User: The target is the Lcl C-terminal domain-containing protein from Burkholderiales, and the binder is a 72-residue minibinder.

Target sequence: MIPCLAMARAALGATAWVLPVLCWSQPCELTGWAAGRPEQATQRYQDNGDGTVSDRRASITWMRCAVGQTWAQEHCTGKATRMTRNEASAEMEAFNQSGRHFHDDWRVPSLTELAYISAHGCSPPRTDVRLFPDTPADFFWTSTARRTGGIELDYFALGFGADGLKSSAADAMHHLRLVRTGL

Starting binder, the first parent: MSAEEEFLDLLKLLRKALGDDEAFEEFLRAASNNDGKTHRVYVKEKDYDVMKEFADMMNSMGFKVEVVKKED

Computed backbone of the complex, before any changes:
């Protein structure tokens, strides 16, 4: 248990003074399950230099931008698109047919895969913005469904904003971040 | 916040989203059992996919839980 003021002093040395408000505004770049410690984060995640980042521990590769944005040297330009669950599947299929990243197996992430890159203890957007810059602070689709009698009722969506997790009808409008298996 | 703390926070959010505290508590009890045997948790069909996904993630961390659909 380290008080905010004591933690700031340790980071700046014994003689430094840090106002409490600075502690409250620190970004989520080094906290949480997805980020790990700075040295461990560097070893776990590989920036591929092409707008994708690979998670070596989970053996998956993420698009760094949400669908609708364009990768431009360390940031994602444009407005991320909200879409229905069926439109998310269609975007996944169109992306795979385009050949833009030398792979044709991009997909909607599962709930637990998307949770790997969330950082619930931080201000929105609740992710490591060094890895996922310009992430919308809102819900993203998952492939994890709720079913009855083999019929899909809803799909889970994970929030990167104030809300954390909800089950949504397929015609709700959410963002999409694509993932693939492999490095 | 540690990786275990964030995982537990995600589990709390899942409990709220499911709305069935008893089924979720059975899941936690089965997952916490340390007798070296696989423990079964019976869940309603609508909750199976998400509970199975969480069980698979926990089993990858060394837990021994099997999720089975209720037949009611």
């Amino acid at each position: 248990m380290i008080p905010c003021l004591a933690m700031a002093r340790a980071a700046l040395g014994a003689t430094a003074w840090v106002l409490p408000v600075l502690c409250w505004s620190q970004p989520c770049e080094l906290t949480g399950w997805a980020a790990g410690r700075p040295e461990q984060a560097t070893q776990r995640y590989q920036d591929n230099g092409d707008g994708t980042v690979s998670d070596r521990r989970a053996s998956i590769t993420w698009m760094r931008c949400a669908v609708g944005q364009t990768w431009a040297q360390e940031h994602c330009t444009g407005k991320a698109t909200r879409m229905t669950r069926n439109e998310a599947s269609a975007e996944m299929e169109a992306f795979n047919q385009s050949g833009r990243h030398f792979h044709d197996d991009w997909r909607v992430p599962s709930l637990t895969e998307l949770a790997y890159i969330s950082a619930h203890g931080c201000s929105p957007p609740r992710t490591d913005v060094r890895l996922f810059p310009d992430t919308p602070a809102d819900f993203f689709w998952t492939s994890t469904a709720r079913r009855t009698g083999g019929i899909e009722l809803d799909y889970f969506a994970l929030g990167f904003g104030a809300d954390g997790l909800k089950s949504s009808a397929a015609d709700a409008m959410h963002h999409l971040r694509l993932v693939r298996t492999g490095l | 916040m540690s990786a275990e703390e964030e995982f537990l926070d995600l589990l709390k959010l899942l409990r709220k989203a499911l709305g069935d505290d008893e089924a979720f508590e059975e899941f936690l009890r089965a997952a916490s059992n340390n007798d070296g045997k696989t423990h079964r948790v019976y869940v309603k069909e609508k909750d199976y996919d998400v509970m199975k996904e969480f069980a698979d993630m926990m089993n990858s961390m060394g837990f021994k839980v099997e999720v089975v659909k209720k037949e009611d």

Nothing here has been measured in a binding experiment; the structures and the effects are all computed. The first step is E53N. Glu53, on the binder's helix 3, hydrogen-bonds to the target's Thr112 and Thr144 and to the backbone of Leu111 and Thr112. Claim: the variant and the parent bind about equally. True or false?

Model: False; the variant is predicted to bind far worse, so the parent stays. The model finds no reliable placement for it, leaving no new contacts to read. Asn is polar but uncharged, so the likely loss is Glu53's negative charge, which suits this cluster of hydrogen-bonding groups.

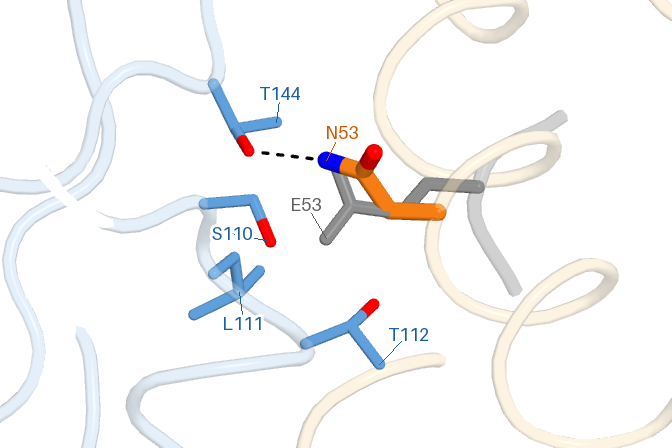
Close-up of E53N, with the old side chain in gray, the new one in orange and the target's Ser110, Leu111, Thr112 and Thr144 in blue. Only one of the repeated predictions is pictured each time, with dashes for its possible hydrogen bonds; only those that persist from model to model count as bonds in the text.

User: Next, L18I + E53T on the same parent. Leu18, on helix 1, only grazes the target's Arg146 and Phe156, while Glu53 has the hydrogen bonds just described. Good or bad for binding?

Model: Bad, by prediction, and by a large margin; the parent is unchanged. Again the model can't settle on how the variant docks. The two substitutions came together, so neither can be blamed for certain, though Thr also removes the charge at position 53, as Asn did.

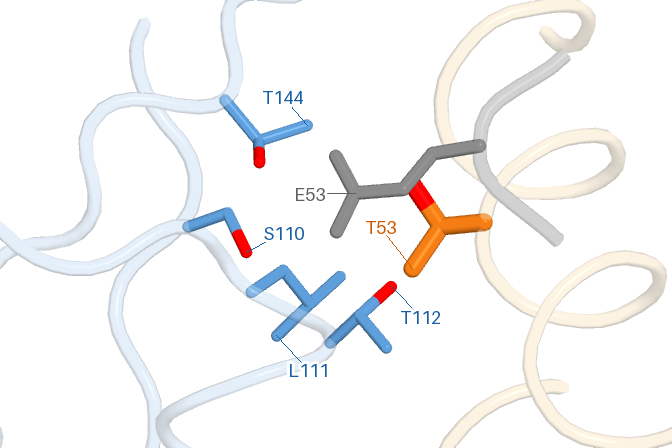
Close-up of E53T, with the target's Ser110, Leu111, Thr112 and Thr144.

User: Now M57A. Met57, on helix 3, packs against the target's Trp33 and Thr112. Would you be so kind as to tell me whether this variant binds more tightly or more loosely than the parent?

Model: More tightly, the model predicts, and it becomes the new parent. Ala57 keeps only the contact with Trp33. Elsewhere, the binder's Glu6 now reaches Ala119 and His120, with a hydrogen bond to the backbone of His120, while Lys46 loses its backbone pairing with Arg147. Perhaps the smaller side chain lets the helices sit better, but the contacts don't prove it.

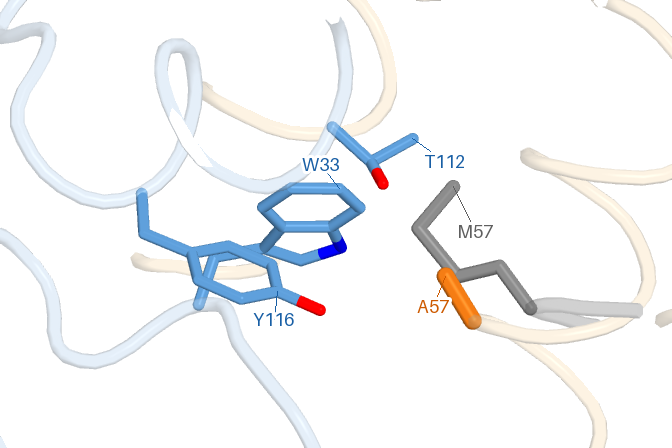
Close-up of M57A, with the target's Trp33, Thr112 and Tyr116.

User: On that new parent, S60P. Ser60 lies further along helix 3 and touches the target's Ala35. Claim: the two designs bind about equally. True or false?

Model: False; the variant is expected to bind far worse, and the parent stays. No trustworthy docked arrangement emerges. Proline has no backbone N–H to give to a helix's hydrogen bonding, so it probably disturbs helix 3 itself, beyond any effect on the contact with Ala35.

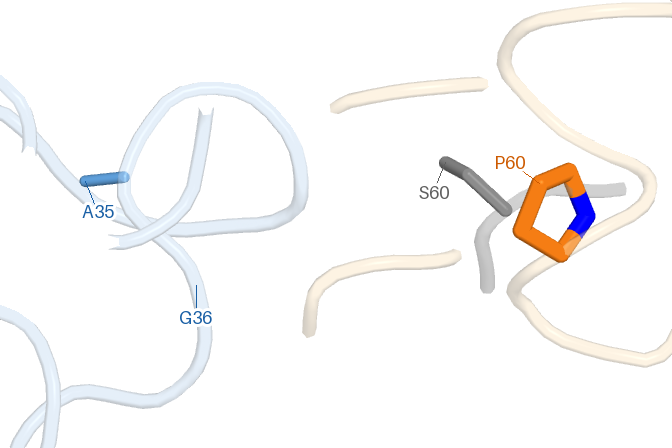
Close-up of S60P, with the target's Ala35 and Gly36.

User: Same position, different residue: S60R. Good or bad for binding?

Model: Bad, on the prediction, though the drop is smaller than for proline. The parent stays. Arg60 finds no lasting contact with the target, and Glu6 loses its contacts with Ala119 and His120. A long, charged side chain seems a poor replacement for a small one beside Ala35.

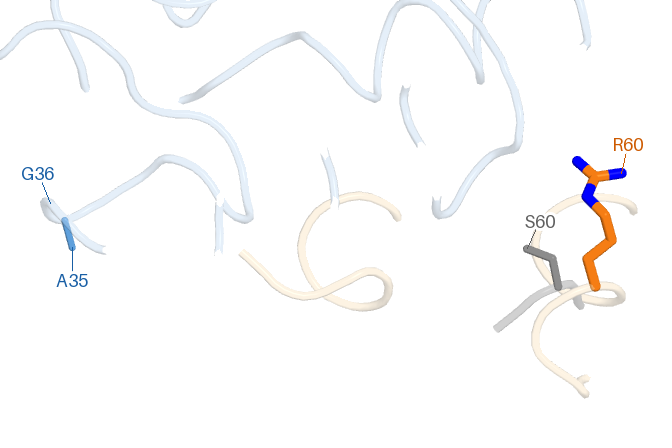
Close-up of S60R, with the target's Ala35 and Gly36.

User: Then A17T + V50S. Ala17, on helix 1, packs on the target's Leu165; Val50, on helix 3, packs on Thr144 and Phe156. Does this variant bind more tightly or more loosely than the parent, would you say?

Model: Far more loosely, according to the model, so the parent is kept. The predicted complex is too uncertain to show new contacts. Both substitutions put a hydroxyl where a purely nonpolar side chain met the target, which may cost packing, but the pair can't be separated.

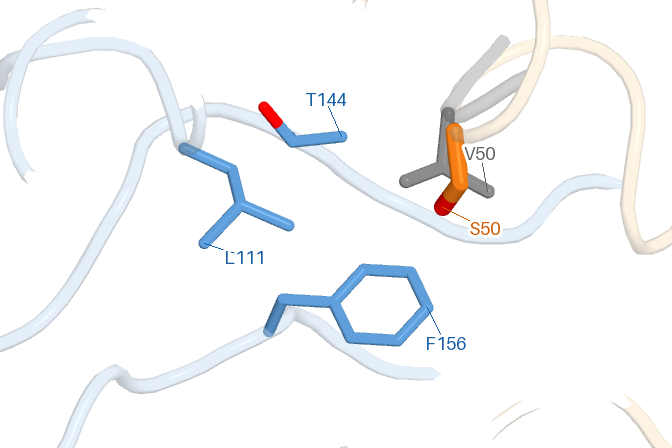
Close-up of V50S, the variant laid onto the earlier design's pose, with the target's Leu111, Thr144 and Phe156.

User: E45Q. Glu45, near the start of helix 3, packs on the target's Thr148 and hydrogen-bonds to the backbone of Gly149. Claim: variant and parent bind about equally. True or false?

Model: False; binding is predicted to be far worse, and the parent stays. Gln45 merely brushes Arg147. The backbones of Ala17 and Leu18 gain hydrogen bonds to Arg146, and Lys46 regains its backbone pairing with Arg147, yet these don't rescue the variant. Gln is close to Glu in size but neutral, so losing a negative charge near two target arginines is the likely cost.

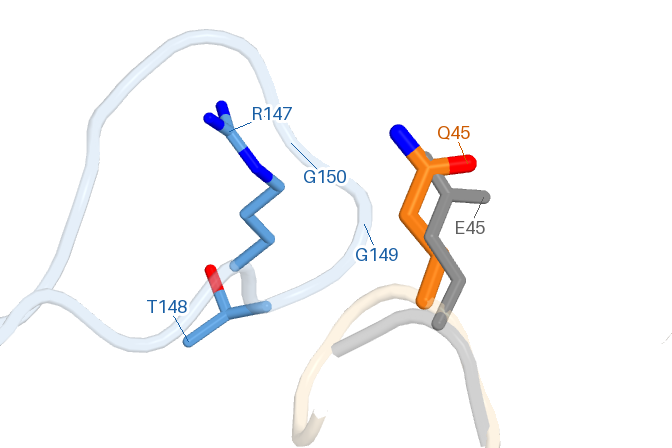
Close-up of E45Q, with the target's Arg147, Thr148, Gly149 and Gly150.

User: Back to position 53 with E53K. Glu53 still holds its hydrogen bonds to Leu111, Thr112 and Thr144 in this parent. Good or bad?

Model: Bad, and the predicted loss is large; the parent doesn't change. The model offers no dependable pose. Lys reverses the charge, which fits the idea that this site favors an acidic side chain.

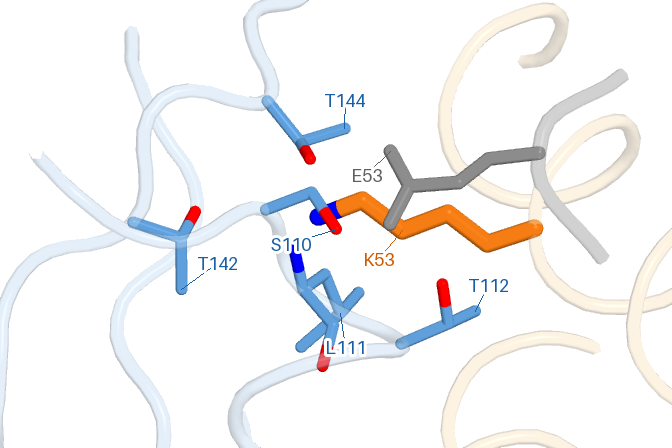
Close-up of E53K, the variant laid onto the earlier design's pose, with the target's Ser110, Leu111, Thr112, Thr142 and Thr144.

User: D49S. Asp49, on helix 3, forms a salt bridge with the target's Arg147. Is the variant's grip tighter or looser than the parent's?

Model: Much looser, by prediction, so the parent remains. The docking can't be resolved with any confidence. Ser is small and neutral and can't replace the salt bridge, which probably explains much of the loss.

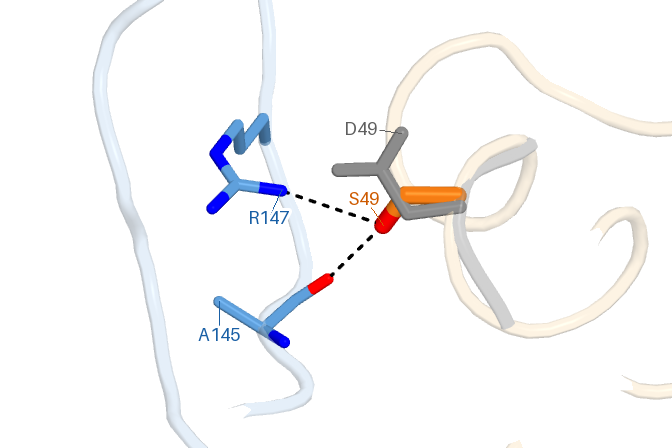
Close-up of D49S, with the target's Ala145 and Arg147.

User: Now K16E + E53D. Lys16, on helix 1, has no lasting contact with the target; Glu53 has its usual hydrogen bonds. Claim: this variant and the parent bind about equally. True or false?

Model: False; the variant is predicted to bind better, and it becomes the new parent. Asp53 keeps the hydrogen bonds to Leu111, Thr112 and Thr144 and adds one to Ser110, while Glu16 packs on Leu165. The whole pose shifts: Glu6 trades its contacts at Ala119 and His120 for salt bridges with Arg44 and Arg57, Met1's backbone hydrogen-bonds to Thr31, and Ala3 leaves Trp33. Asp retains the acid at position 53, but the gain belongs to the pair, not to either substitution alone.

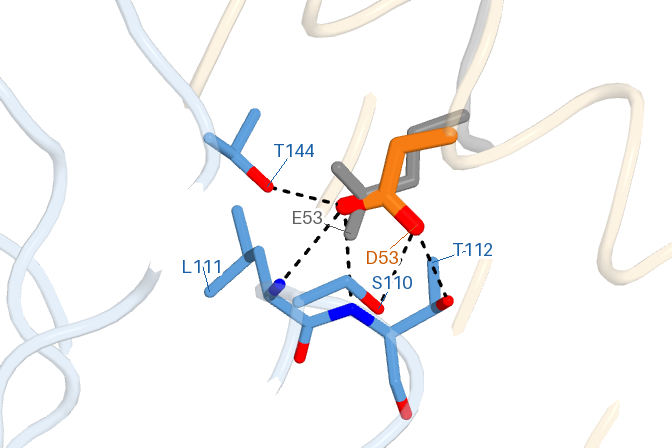
Close-up of E53D, with the target's Ser110, Leu111, Thr112 and Thr144.

User: On this parent, A3P + L10A. Both residues are on helix 1: Ala3 just grazes the target's Arg57, and Leu10 packs on Thr112 and Tyr116. Good or bad for binding?

Model: Bad; the model expects far weaker binding, and the parent stays. Neither new residue makes a lasting contact. Met1's hydrogen bond to Thr31 goes too, as does Glu6's packing on Tyr116. Trimming Leu10 removes nonpolar surface, and proline may disturb the helix's start; the shares of blame are unknown.

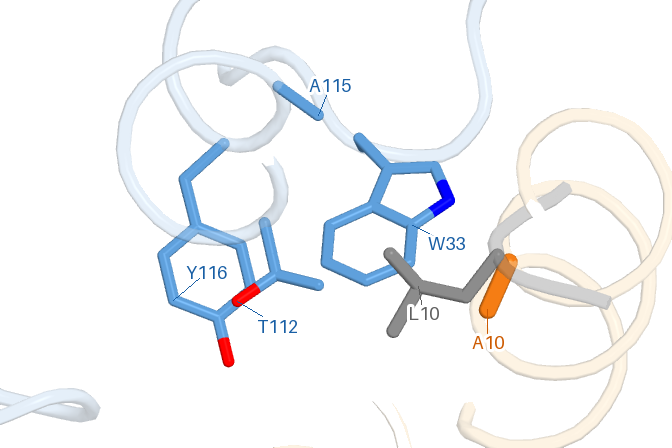
Close-up of L10A, with the target's Trp33, Thr112, Ala115 and Tyr116.

User: D9F. Asp9, also on helix 1, only skims the target's His120. Would you tell me whether the variant binds more tightly or more loosely than the parent?

Model: More tightly, as predicted, and it is the new parent. Phe9 packs on Ala115, Ser118 and His120, and nearby Leu13 swaps Leu111 for Leu158. A broad aromatic ring probably uses this surface better than a small charged group that hardly touched it.

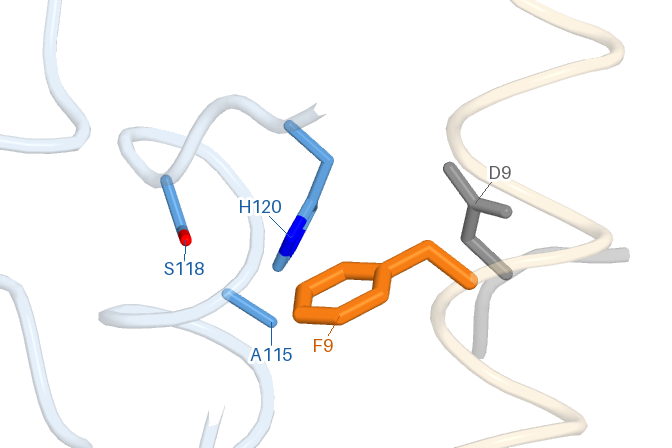
Close-up of D9F, with the target's Ala115, Ser118 and His120.

User: S2T. Ser2 sits in the loop before helix 1, with no lasting target contact. Claim: variant and parent bind about equally. True or false?

Model: True, as far as the model can tell; the parent is kept. Thr2 does no more than graze Thr31. One extra methyl group at the edge of the interface seems to matter little.

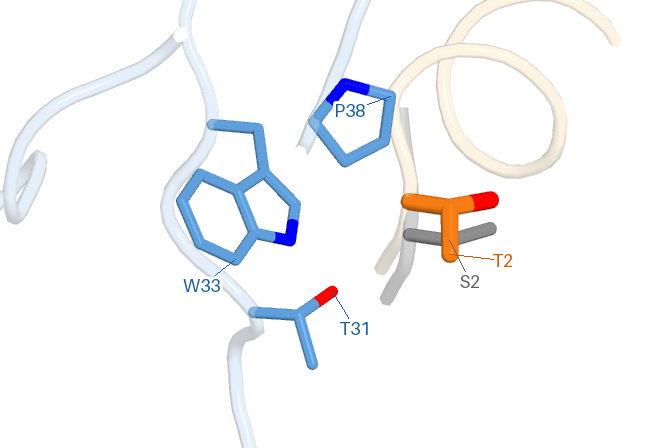
Close-up of S2T, with the target's Thr31, Trp33 and Pro38.

User: E71K, in the tail after helix 3, where Glu71 touches nothing on the target. Good or bad?

Model: Neither; predicted binding is about the same, and the parent stays. Lys71 touches nothing either, so even a reversed charge has little to act on here.

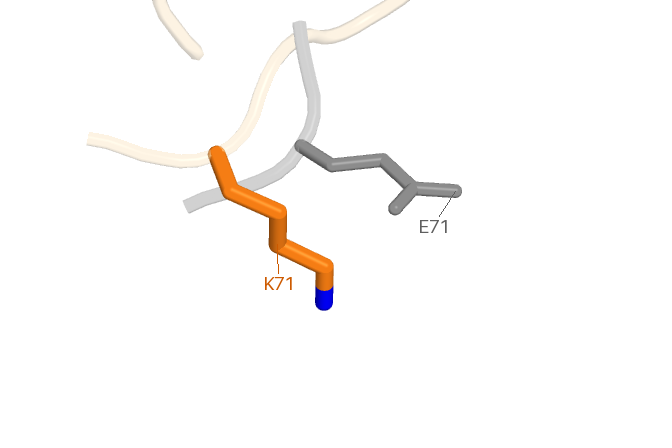
Close-up of E71K, where no target residue is close enough to be drawn.

User: R29E + K46E. Arg29, on helix 2, has no lasting contact; Lys46, on helix 3, lies near the target's Arg146, like charge beside like. Tighter or looser than the parent?

Model: Neither; the variant is predicted to bind about as well, and the parent stays. Glu29 still contacts nothing. Glu46 forms a salt bridge with Arg146 and packs on Arg147, which looks favorable on charge, yet no overall gain appears. The contacts don't explain why.

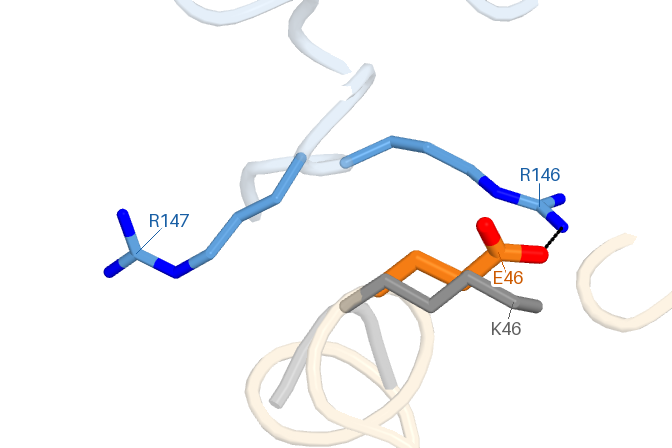
Close-up of K46E from the paired variant, with the target's Arg146 and Arg147.

User: And K46E alone, on the same parent. Claim: the two bind about equally. True or false?

Model: True, by prediction, so the parent is again retained. This time Glu46 packs on Arg147 without a salt bridge to Arg146, while Asp49 gains one with Arg147. Removing the like charge brings no clear benefit, perhaps because other acids already serve these arginines.

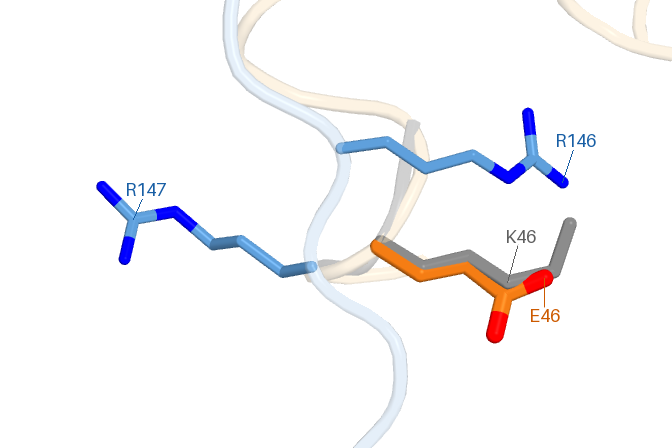
Close-up of K46E alone, with the target's Arg146 and Arg147.

User: So which design is best overall?

Model: The one from the D9F step, carrying M57A, K16E, E53D and D9F. It is predicted to bind far better than the starting design.

Best design: MSAEEEFLFLLKLLREALGDDEAFEEFLRAASNNDGKTHRVYVKEKDYDVMKDFADAMNSMGFKVEVVKKED

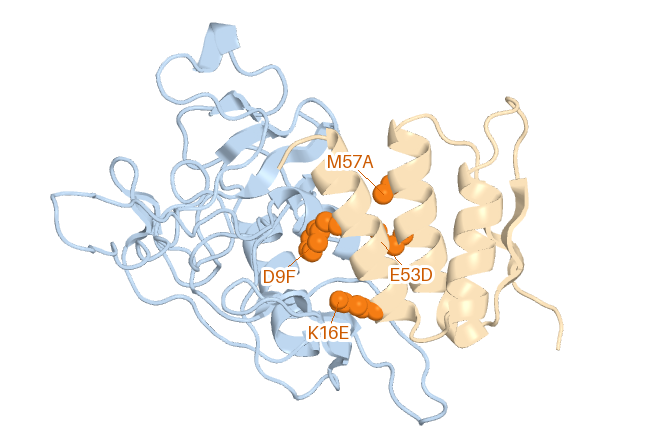
The whole final complex, with the target in pale blue, the binder in pale orange and the side chains that differ from the start as orange spheres.

User: What does this target want from a binder?

Model: The predictions favor two helices working together. On helix 3, position 53 needs an acid for the hydrogen-bonding groups from Ser110 to Thr112 and at Thr144: Asn and Lys each fail alone, Thr fails alongside L18I, and Asp succeeds alongside K16E. Positions 45 and 49 also favor acids near Arg147, since neutral Gln and Ser do badly there. Position 46 is more forgiving: Lys and Glu come out alike.

On helix 1, an aromatic at position 9 suits the patch of Ala115, Ser118 and His120. In the final model, Leu10 and Leu13 add nonpolar packing on Thr112, Leu158 and Leu165, and Glu6 pairs with Arg44 and Arg57. Val50 packs on Phe156 from helix 3. Keeping positions 10, 17 and 50 nonpolar looks prudent, though they were tested only in pairs.

Small residues suit two places on helix 3: Ala at 57 beats Met, and Ser at 60 beats both Arg and Pro. Avoid proline within helix 3, and avoid neutralizing the acids that face the target's loops. Changes at positions 2 and 71, away from the main contacts, are predicted to make little difference.